This example follows a nanobody against the HTH marR-type domain-containing protein from Leuconostoc.

Target: MDKIEKLRYLTKAVDLEGEKQFAQLLSSEDITPTQNEVLKILDRYGSLSISEVGDLLICGSDNPSRVVQRLLLKNLIIKEKNGSDSRKTNLVLTELGKQTLNKTTIIENQFNHQIAQNFENTIAIDKLIDIFTKQISGSKTLQQISTREL
Starting binder: QVQLVESVGGLVQPGDSLRLSCAASGPDSRIFISAWFRQVPGKEREFVSHININGRAEYADSVEGRFTISRDSAKRTVYLQMNTLAPEDTAAYYCAAMIRLRLRLRRPENYDSWGQGTLVTVSS

Computed backbone of the complex, before any changes:
């Protein structure tokens, strides 16, 4: 009982402190983790509506319009006409958006490497992934993680 | 609705190159992702490559560096340039299109339209 409660609080703390650290690392490129997630999604699919981006977001998914507006103001993404339906607006990366994503990918790889060092010679990461996957089995969030091939 | 036709296959020697094409016809539906899969008889279809509307491509590890996917938007055609072919590349090659936004890009079941397949044989 006591160990399980401690594990729950540590898991939450790792998530909260990890988000702070990742956001600090990304600040060099003047974007937030959620903004970076939008760039990654658009890079993967090429052209998506705001609602389609929102369906794929894991971080801050309740407010995709605000994140998109910030990226538009930064000229990291632009609106593109949807052929026959002018009410539907598609979003695409700009060249600046692609260049920014290239830099933030390096930052994210460094962040993931720091996390991986904590598991070196201690626990099989695959076993931990299996445990967490079981804990959130059937959730929308797990489906979104699987969708992005994370 | 959207119809895909692969136009080239053949018998080649190890080390040869071959280019496959896949032309889309029918309704002007949005294609989120175009892809190539291949199938050896008795095995499941395996991912080869995919490309989005902006030209961003990904490859299976077994073909990366040897194969190149590309697209021509004006012709609604996707190409697979296969270089340094080996006997292990012998398979039926299928092009596929994702019309409905689906989640896993390397899973055949997430593609809505398929070509009939074209055979590539590399001599052993």
């Amino acid at each position: 009982m006591d160990k399980i409660e401690k594990l729950r609080y540590l898991t939450k703390a790792v998530d909260l402190e990890g988000e702070k650290q990742f956001a600090q690392l990304l600040s060099s490129e003047d974007i937030t983790p959620t903004q970076n997630e939008v760039l990654k999604i658009l890079d993967r699919y090429g052209s998506l509506s705001i609602s389609e981006v929102g369906d794929l977001l894991i971080c801050g998914s309740d407010n995709p319009s605000r994140v998109v507006q910030r990226l538009l103001l930064k000229n990291l993404i632009i609106k593109e006409k949807n052929g026959s339906d002018s009410r539907k607006t598609n979003l695409v990366l700009t060249e600046l958006g692609k260049q920014t994503l290239n830099k933030t990918t390096i930052i994210e790889n460094q962040f993931n490497h720091q996390i991986a060092q904590n598991f070196e010679n201690t626990i099989a990461i695959d076993k931990l992934i299996d445990i967490f996957t079981k804990q959130i089995s059937g959730s929308k969030t797990l489906q979104q993680i699987s969708t992005r091939e994370l | 609705q959207v119809q895909l036709v692969e136009s080239v296959g053949g018998l080649v020697q190890p080390g040869d190159s071959l280019r496959l094409s896949c032309a889309a016809s029918g309704p002007d539906s949005r294609i989120f992702i175009s892809a190539w899969f291949r199938q050896v008889p008795g095995k499941e279809r395996e991912f080869v490559s995919h490309i989005n509307i902006n030209g961003r491509a990904e490859y299976a590890d077994s073909v990366e560096g040897r194969f190149t996917i590309s697209r021509d938007s004006a012709k609604r055609t996707v190409y697979l340039q296969m270089n340094t072919l080996a006997p292990e590349d012998t398979a039926a090659y299928y092009c596929a299109a994702m019309i409905r936004l689906r989640l896993r890009l390397r899973r055949p079941e997430n593609y809505d339209s398929w070509g009939q397949g074209t055979l590539v044989t590399v001599s052993s």

Every structure and every statement about binding here was computed from a modeled interface, not measured.

The first variant changed two binder arginines to phenylalanine, R56F in CDR2 and R104F in CDR3 (residues are counted straight along each chain). Predicted binding to the target moved downward. The starting design had no dependable modeled pose, and neither did the variant, so the contacts cannot say why exchanging two charged side chains for aromatic ones hurt. The starting design remained the baseline.

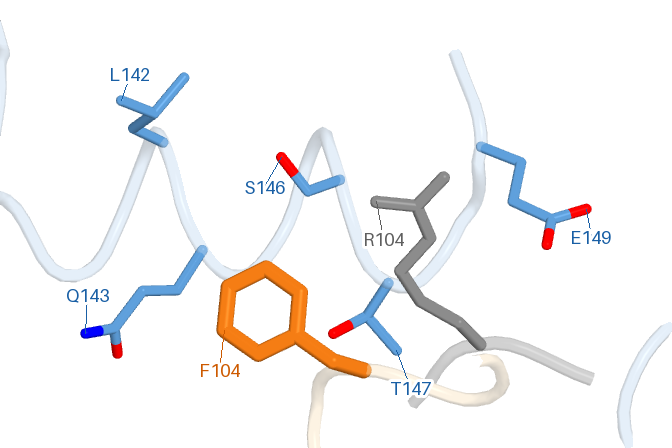
Close-up of R104F, with the old side chain in gray, the new one in orange and target residues L142, Q143, S146, T147 and E149 in blue. Here and below, any dashes link polar atoms that lie close in one sampled model; some don't hold up in repeat predictions, and the text doesn't count them.

The next variant, R104G+L105R, altered neighboring CDR3 positions, removing one arginine side chain and placing another a step along. Its predicted binding strength was lower than the baseline's. Again there was no reliable pose on either side of the change, so the cause stayed open. The baseline was unchanged.

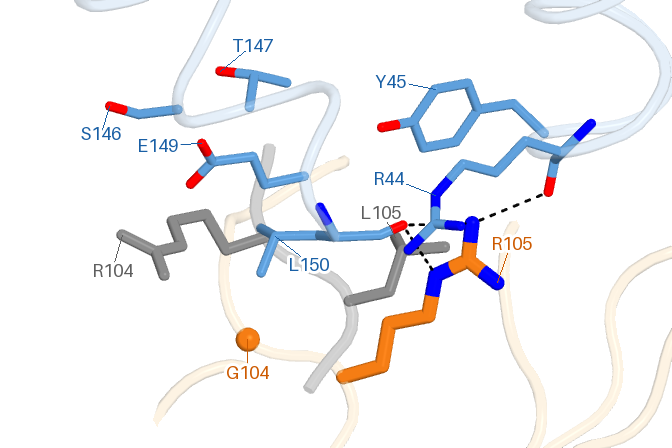
Close-up of R104G and L105R, with target residues R44, Y45, S146, T147, E149 and L150.

N52M+R106Y came next, putting a greasy methionine in CDR2 and an aromatic tyrosine in CDR3. Our calculations indicated that the pair disfavored complex formation with the target. With no trustworthy contacts for either residue, before or after, the result could not be traced to one of them. The starting design was kept.

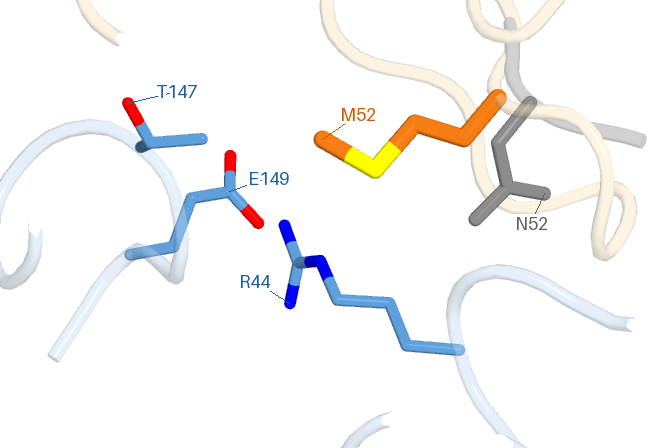
Close-up of N52M, the old binder laid onto the new pose, with target residues R44, T147 and E149.

N54L+R104L replaced a polar CDR2 residue and a charged CDR3 residue with leucine. Put simply, the model expected this binder to stick to the target less tightly. The pose remained uncertain, so no contact explains the drop, and the baseline stood.

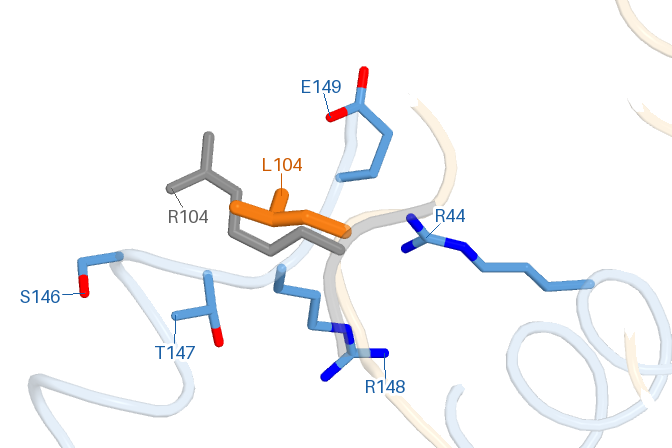
Close-up of R104L, with target residues S146, T147, R148, E149 and R44.

F32N+L103G changed an aromatic residue in CDR1 to a small polar one and stripped a CDR3 leucine to glycine. Predicted binding moved upward, and by a large margin. A confident pose now appeared. In it, the N32 side chain hydrogen-bonded to the target backbone at Y45 and S47 and lay against S47, while G103 only grazed T147. The asparagine probably helped because it could satisfy exposed polar backbone, which phenylalanine cannot do, though the two mutations were not separated. This variant became the baseline.

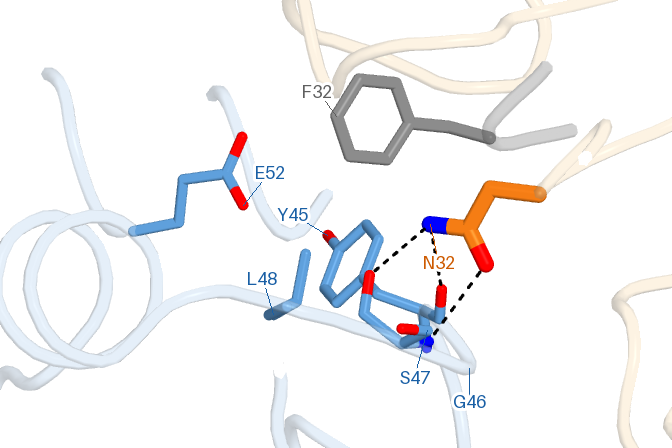
Close-up of F32N, with target residues Y45, G46, S47, L48 and E52.

I53P+R104S was tried on the new baseline. Its predicted binding strength was far lower than the baseline's. Before the change, I53 in CDR2 rested on target residues G46 and S47, and the R104 side chain hydrogen-bonded to S146, both side chain and backbone, while also touching T147 and E149. The variant had no reliable pose. Serine is probably too short to replace arginine's reach, but proline may have done harm as well. The baseline stayed.

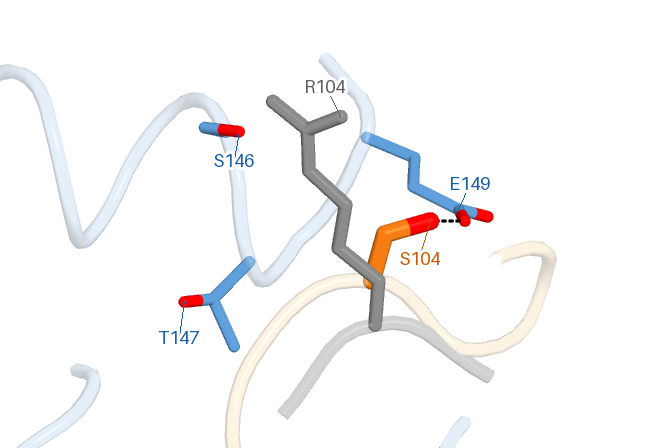
Close-up of R104S, with target residues S146, T147 and E149.

R56I+R104I exchanged two arginines for isoleucine. Our calculations indicated that this strongly disfavored complex formation with the target. In the baseline, R56 formed a salt bridge with D43, although it also sat near the like-charged R44, and R104 held S146 as before. Isoleucine can form neither the salt bridge nor the hydrogen bonds, a likely reason that the confident pose vanished. The baseline was retained.

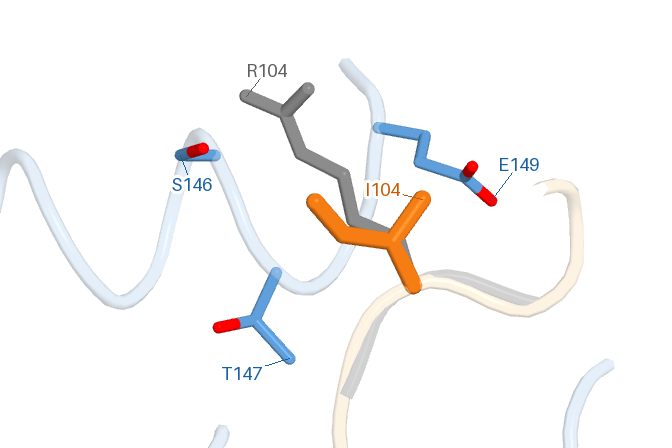
Close-up of R104I, the variant laid onto the earlier design's pose, with target residues S146, T147 and E149.

R104S+L105R again shortened position 104 and put a charge at 105. Put simply, this binder was predicted to stick to the target much less tightly. L105 had packed against R44 and Y45, with its backbone hydrogen-bonded to E149; no dependable contacts survived. An arginine there would probably be repelled by the target's R44, but the loss at 104 could have contributed too. The baseline did not change.

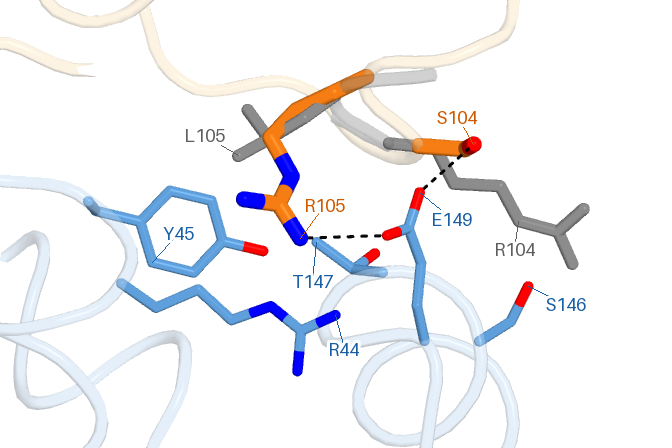
Close-up of R104S and L105R, with target residues R44, Y45, S146, T147 and E149.

L101R+R104E changed a greasy CDR3 residue to a charged one and reversed the charge at 104. Predicted binding moved in neither direction. L101 had packed on Y45, L48 and L56, and R101 made no lasting contact. E104 nevertheless kept a hydrogen bond to the S146 side chain and its packing on S146, T147 and E149. Nearby, R102 gained a salt bridge with E52, which may have offset the lost greasy contacts. With no gain, the baseline was kept.

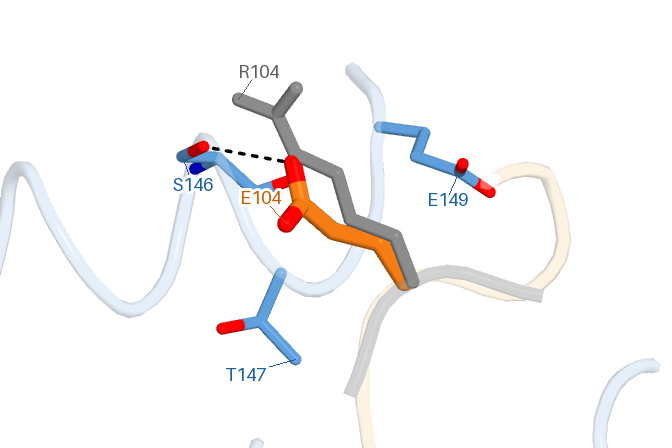
Close-up of R104E, with target residues S146, T147 and E149.

I53K+G103S introduced a long charged side chain in CDR2 and a small polar one in CDR3. Its predicted binding strength was lower than the baseline's. K53 hydrogen-bonded to S47 and formed a salt bridge with E80, and the backbone of S103 bonded to Y45. In exchange, R30 lost its own salt bridge with E80, and N32 lost its hydrogen bonds to the backbone of Y45 and S47. The lysine probably displaced a good charge pairing instead of adding one. The baseline was unaltered.

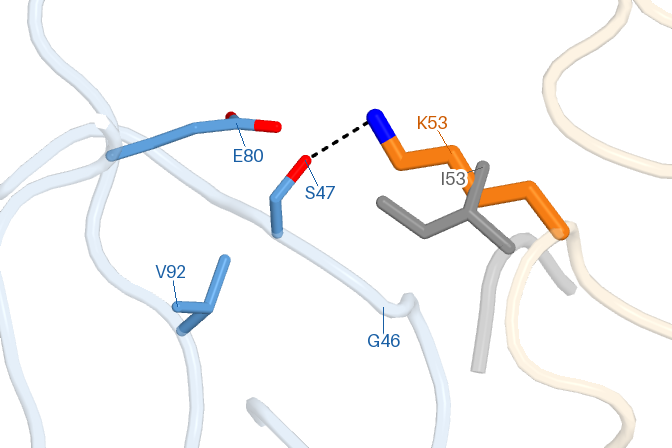
Close-up of I53K, with target residues G46, S47, E80 and V92.

G103N+R104K kept a positive charge at 104 and added a polar side chain beside it. Our calculations indicated that the pair strongly disfavored complex formation with the target. G103 had made little contact, whereas R104 had bonded to S146; the variant lost its confident pose. The contacts do not explain why lysine, also long and charged, failed to substitute, and G103N may share the blame. The baseline remained.

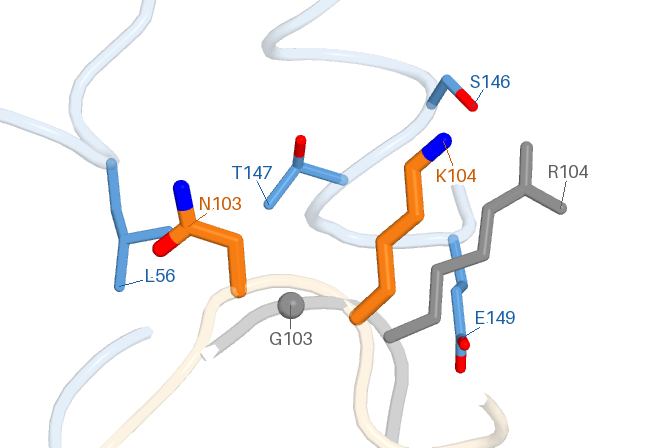
Close-up of G103N and R104K, with target residues L56, S146, T147 and E149.

N32L+N52L replaced two asparagines with leucine. Put simply, the model expected this binder to stick to the target far less tightly. N32 had been bonded to the backbone of Y45 and S47, and the N52 side chain to the backbone of D43 and R44, with G46 packed alongside. Leucine cannot make hydrogen bonds through its side chain, which probably accounts for the lost pose, though the two positions cannot be ranked. The baseline was carried on.

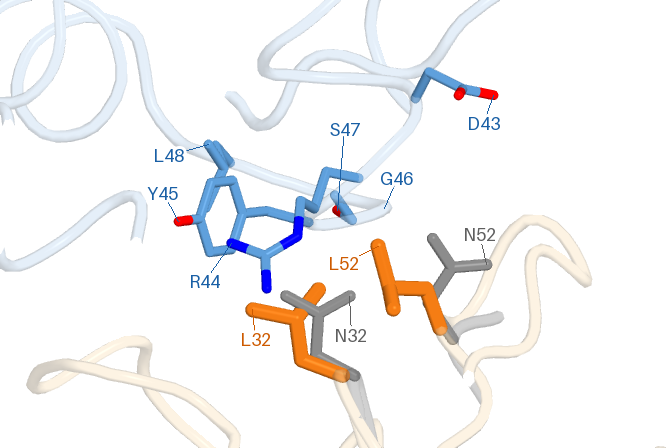
Close-up of N32L and N52L, the variant laid onto the earlier design's pose, with target residues D43, R44, Y45, G46, S47 and L48.

N32Y+N54D tested a larger polar residue in CDR1 and a negative charge in CDR2. Predicted binding moved downward. Y32 touched L48 and E52 and hydrogen-bonded to E52, but N32's bonds to the target backbone were gone. D54 left K98 and bonded to the backbone of S47 instead. The pose shifted, and R30 lost its salt bridge with E80. Tyrosine's bulk probably prevented it from taking over asparagine's role. The baseline stood.

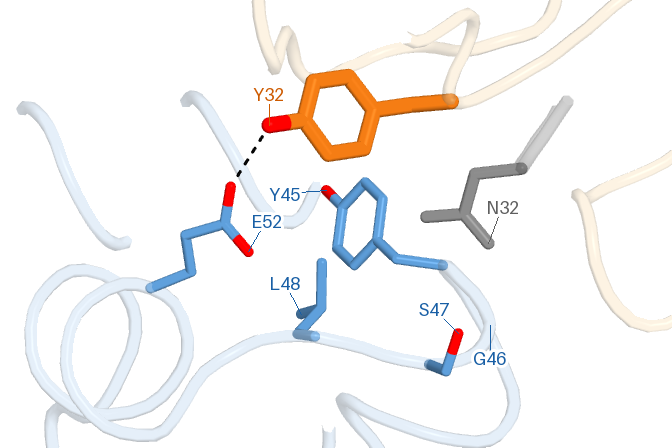
Close-up of N32Y, with target residues Y45, G46, S47, L48 and E52.

G103L+R106K returned leucine to position 103 and exchanged one positive CDR3 residue for another. The variant's predicted binding strength was higher than the baseline's. L103 packed on Y45, L56 and T147, and its backbone hydrogen-bonded to Y45. K106 kept the contacts of R106, including a backbone bond to E149 and an awkward closeness to R44. The pose shifted and N32 lost its backbone bonds, so the gain probably came from the greasy contact at 103, though R106K was not tested alone. This variant became the baseline.

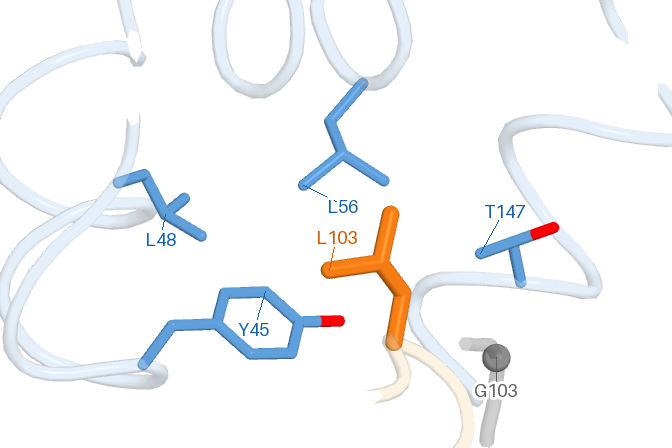
Close-up of G103L, with target residues Y45, L48, L56 and T147.

I99V+L103D trimmed one greasy CDR3 residue and made another negatively charged. Our calculations indicated that the pair strongly disfavored complex formation with the target. I99 had only brushed S84, and V99 lost even that. D103 kept its backbone bond to Y45 and touched T147, but no longer packed on Y45 or L56. A charged side chain is probably a poor match for that greasy surface. The baseline was unchanged.

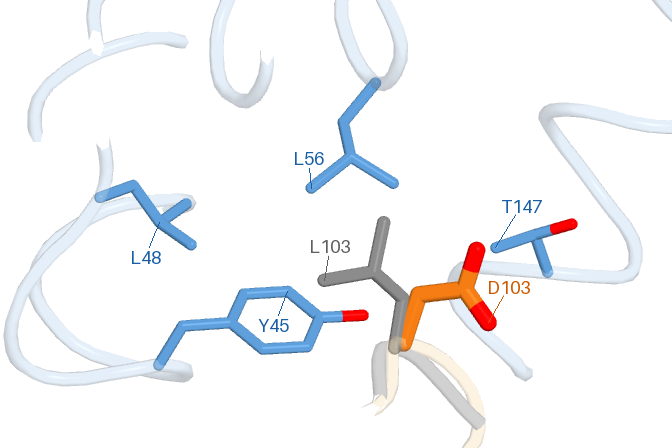
Close-up of L103D, with target residues Y45, L48, L56 and T147.

S29G+L101N removed a small CDR1 side chain and made a greasy CDR3 position polar. Put simply, this binder was predicted to stick to the target more tightly. Position 29 had no steady contact before or after. L101 had packed on Y45; N101 instead hydrogen-bonded to E52 and to the backbone of S47. N32 also recovered its bonds to the backbone of Y45 and S47, while R104 lost its bond to S146. The gain probably reflects a better polar match at 101, though S29G cannot be excluded. This variant became the baseline.

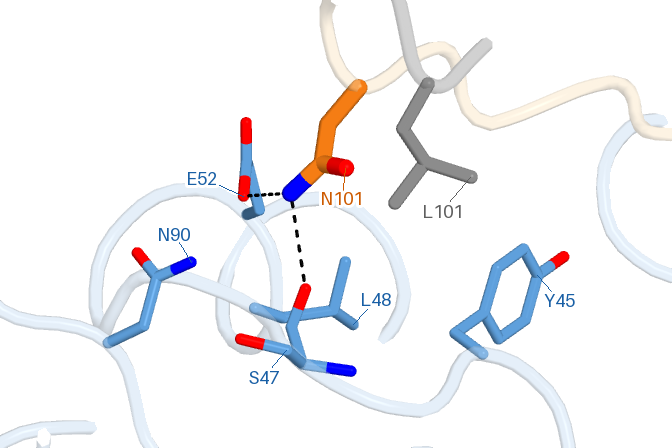
Close-up of L101N, with target residues Y45, S47, L48, E52 and N90.

L103I+R104Y changed the shape of one greasy side chain and put an aromatic one next to it. Predicted binding moved downward. I103 still packed on L56 and gained T147, but lost Y45 and the backbone bond to it. Y104 kept R104's packing on T147 and L150 and added a hydrogen bond to T147. Isoleucine's different branching probably suited the Y45 site less well, since position 104 lost no contact. The baseline held.

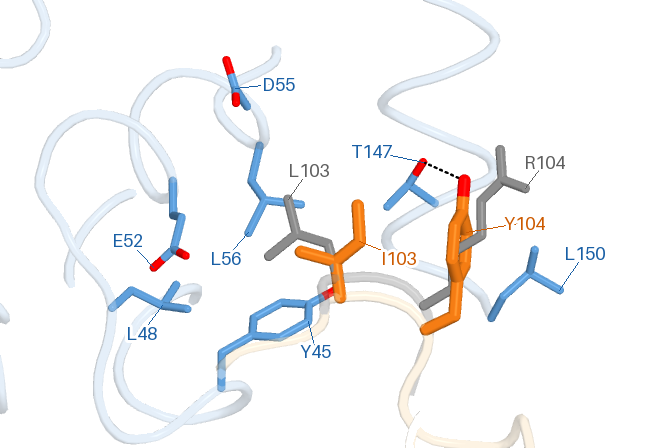
Close-up of L103I and R104Y, with target residues Y45, L48, E52, D55, L56, T147 and L150.

The best design overall was therefore the S29G+L101N variant, predicted to bind far better than the starting design. It also carried F32N and R106K, with leucine back at 103.

Best binder: QVQLVESVGGLVQPGDSLRLSCAASGPDGRINISAWFRQVPGKEREFVSHININGRAEYADSVEGRFTISRDSAKRTVYLQMNTLAPEDTAAYYCAAMIRNRLRLKRPENYDSWGQGTLVTVSS

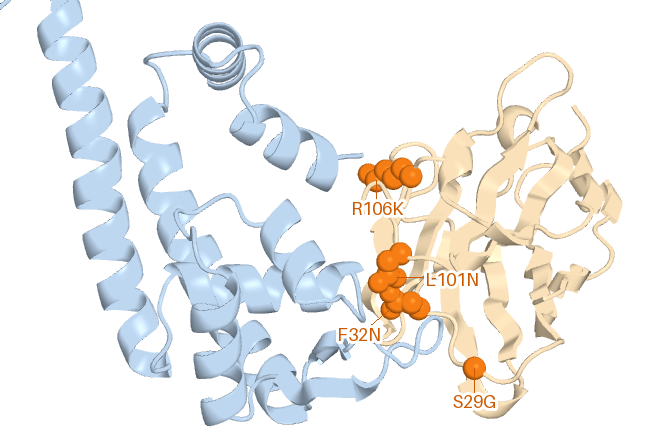
The whole final complex, with the target in pale blue, the binder in pale orange and the side chains that differ from the start as orange spheres.

The predictions favor a binder that meets this target with mixed chemistry. Around target residues D43 to S47, they favor asparagine at binder positions 32 and 52, whose side chains reach exposed backbone; leucine at both together, or tyrosine at 32 alongside N54D, fared worse. Charges work best when paired: R30 with E80, R56 with D43, and E58 with R44. Extra positive charge near R44 looks risky, as the two L105R variants suggest, though both also changed position 104.

In CDR3, the predictions favor leucine at 103, against Y45 and L56, over glycine, aspartate or isoleucine, and leucine at 105, against Y45. They favor asparagine at 101, near E52 and S47. Position 104 follows no simple rule: glutamate held level in its pair, while serine, isoleucine and lysine came with large losses, so arginine is the safer choice. Nearly every mutation was tested with a partner, so these preferences are best treated as leads to test one at a time.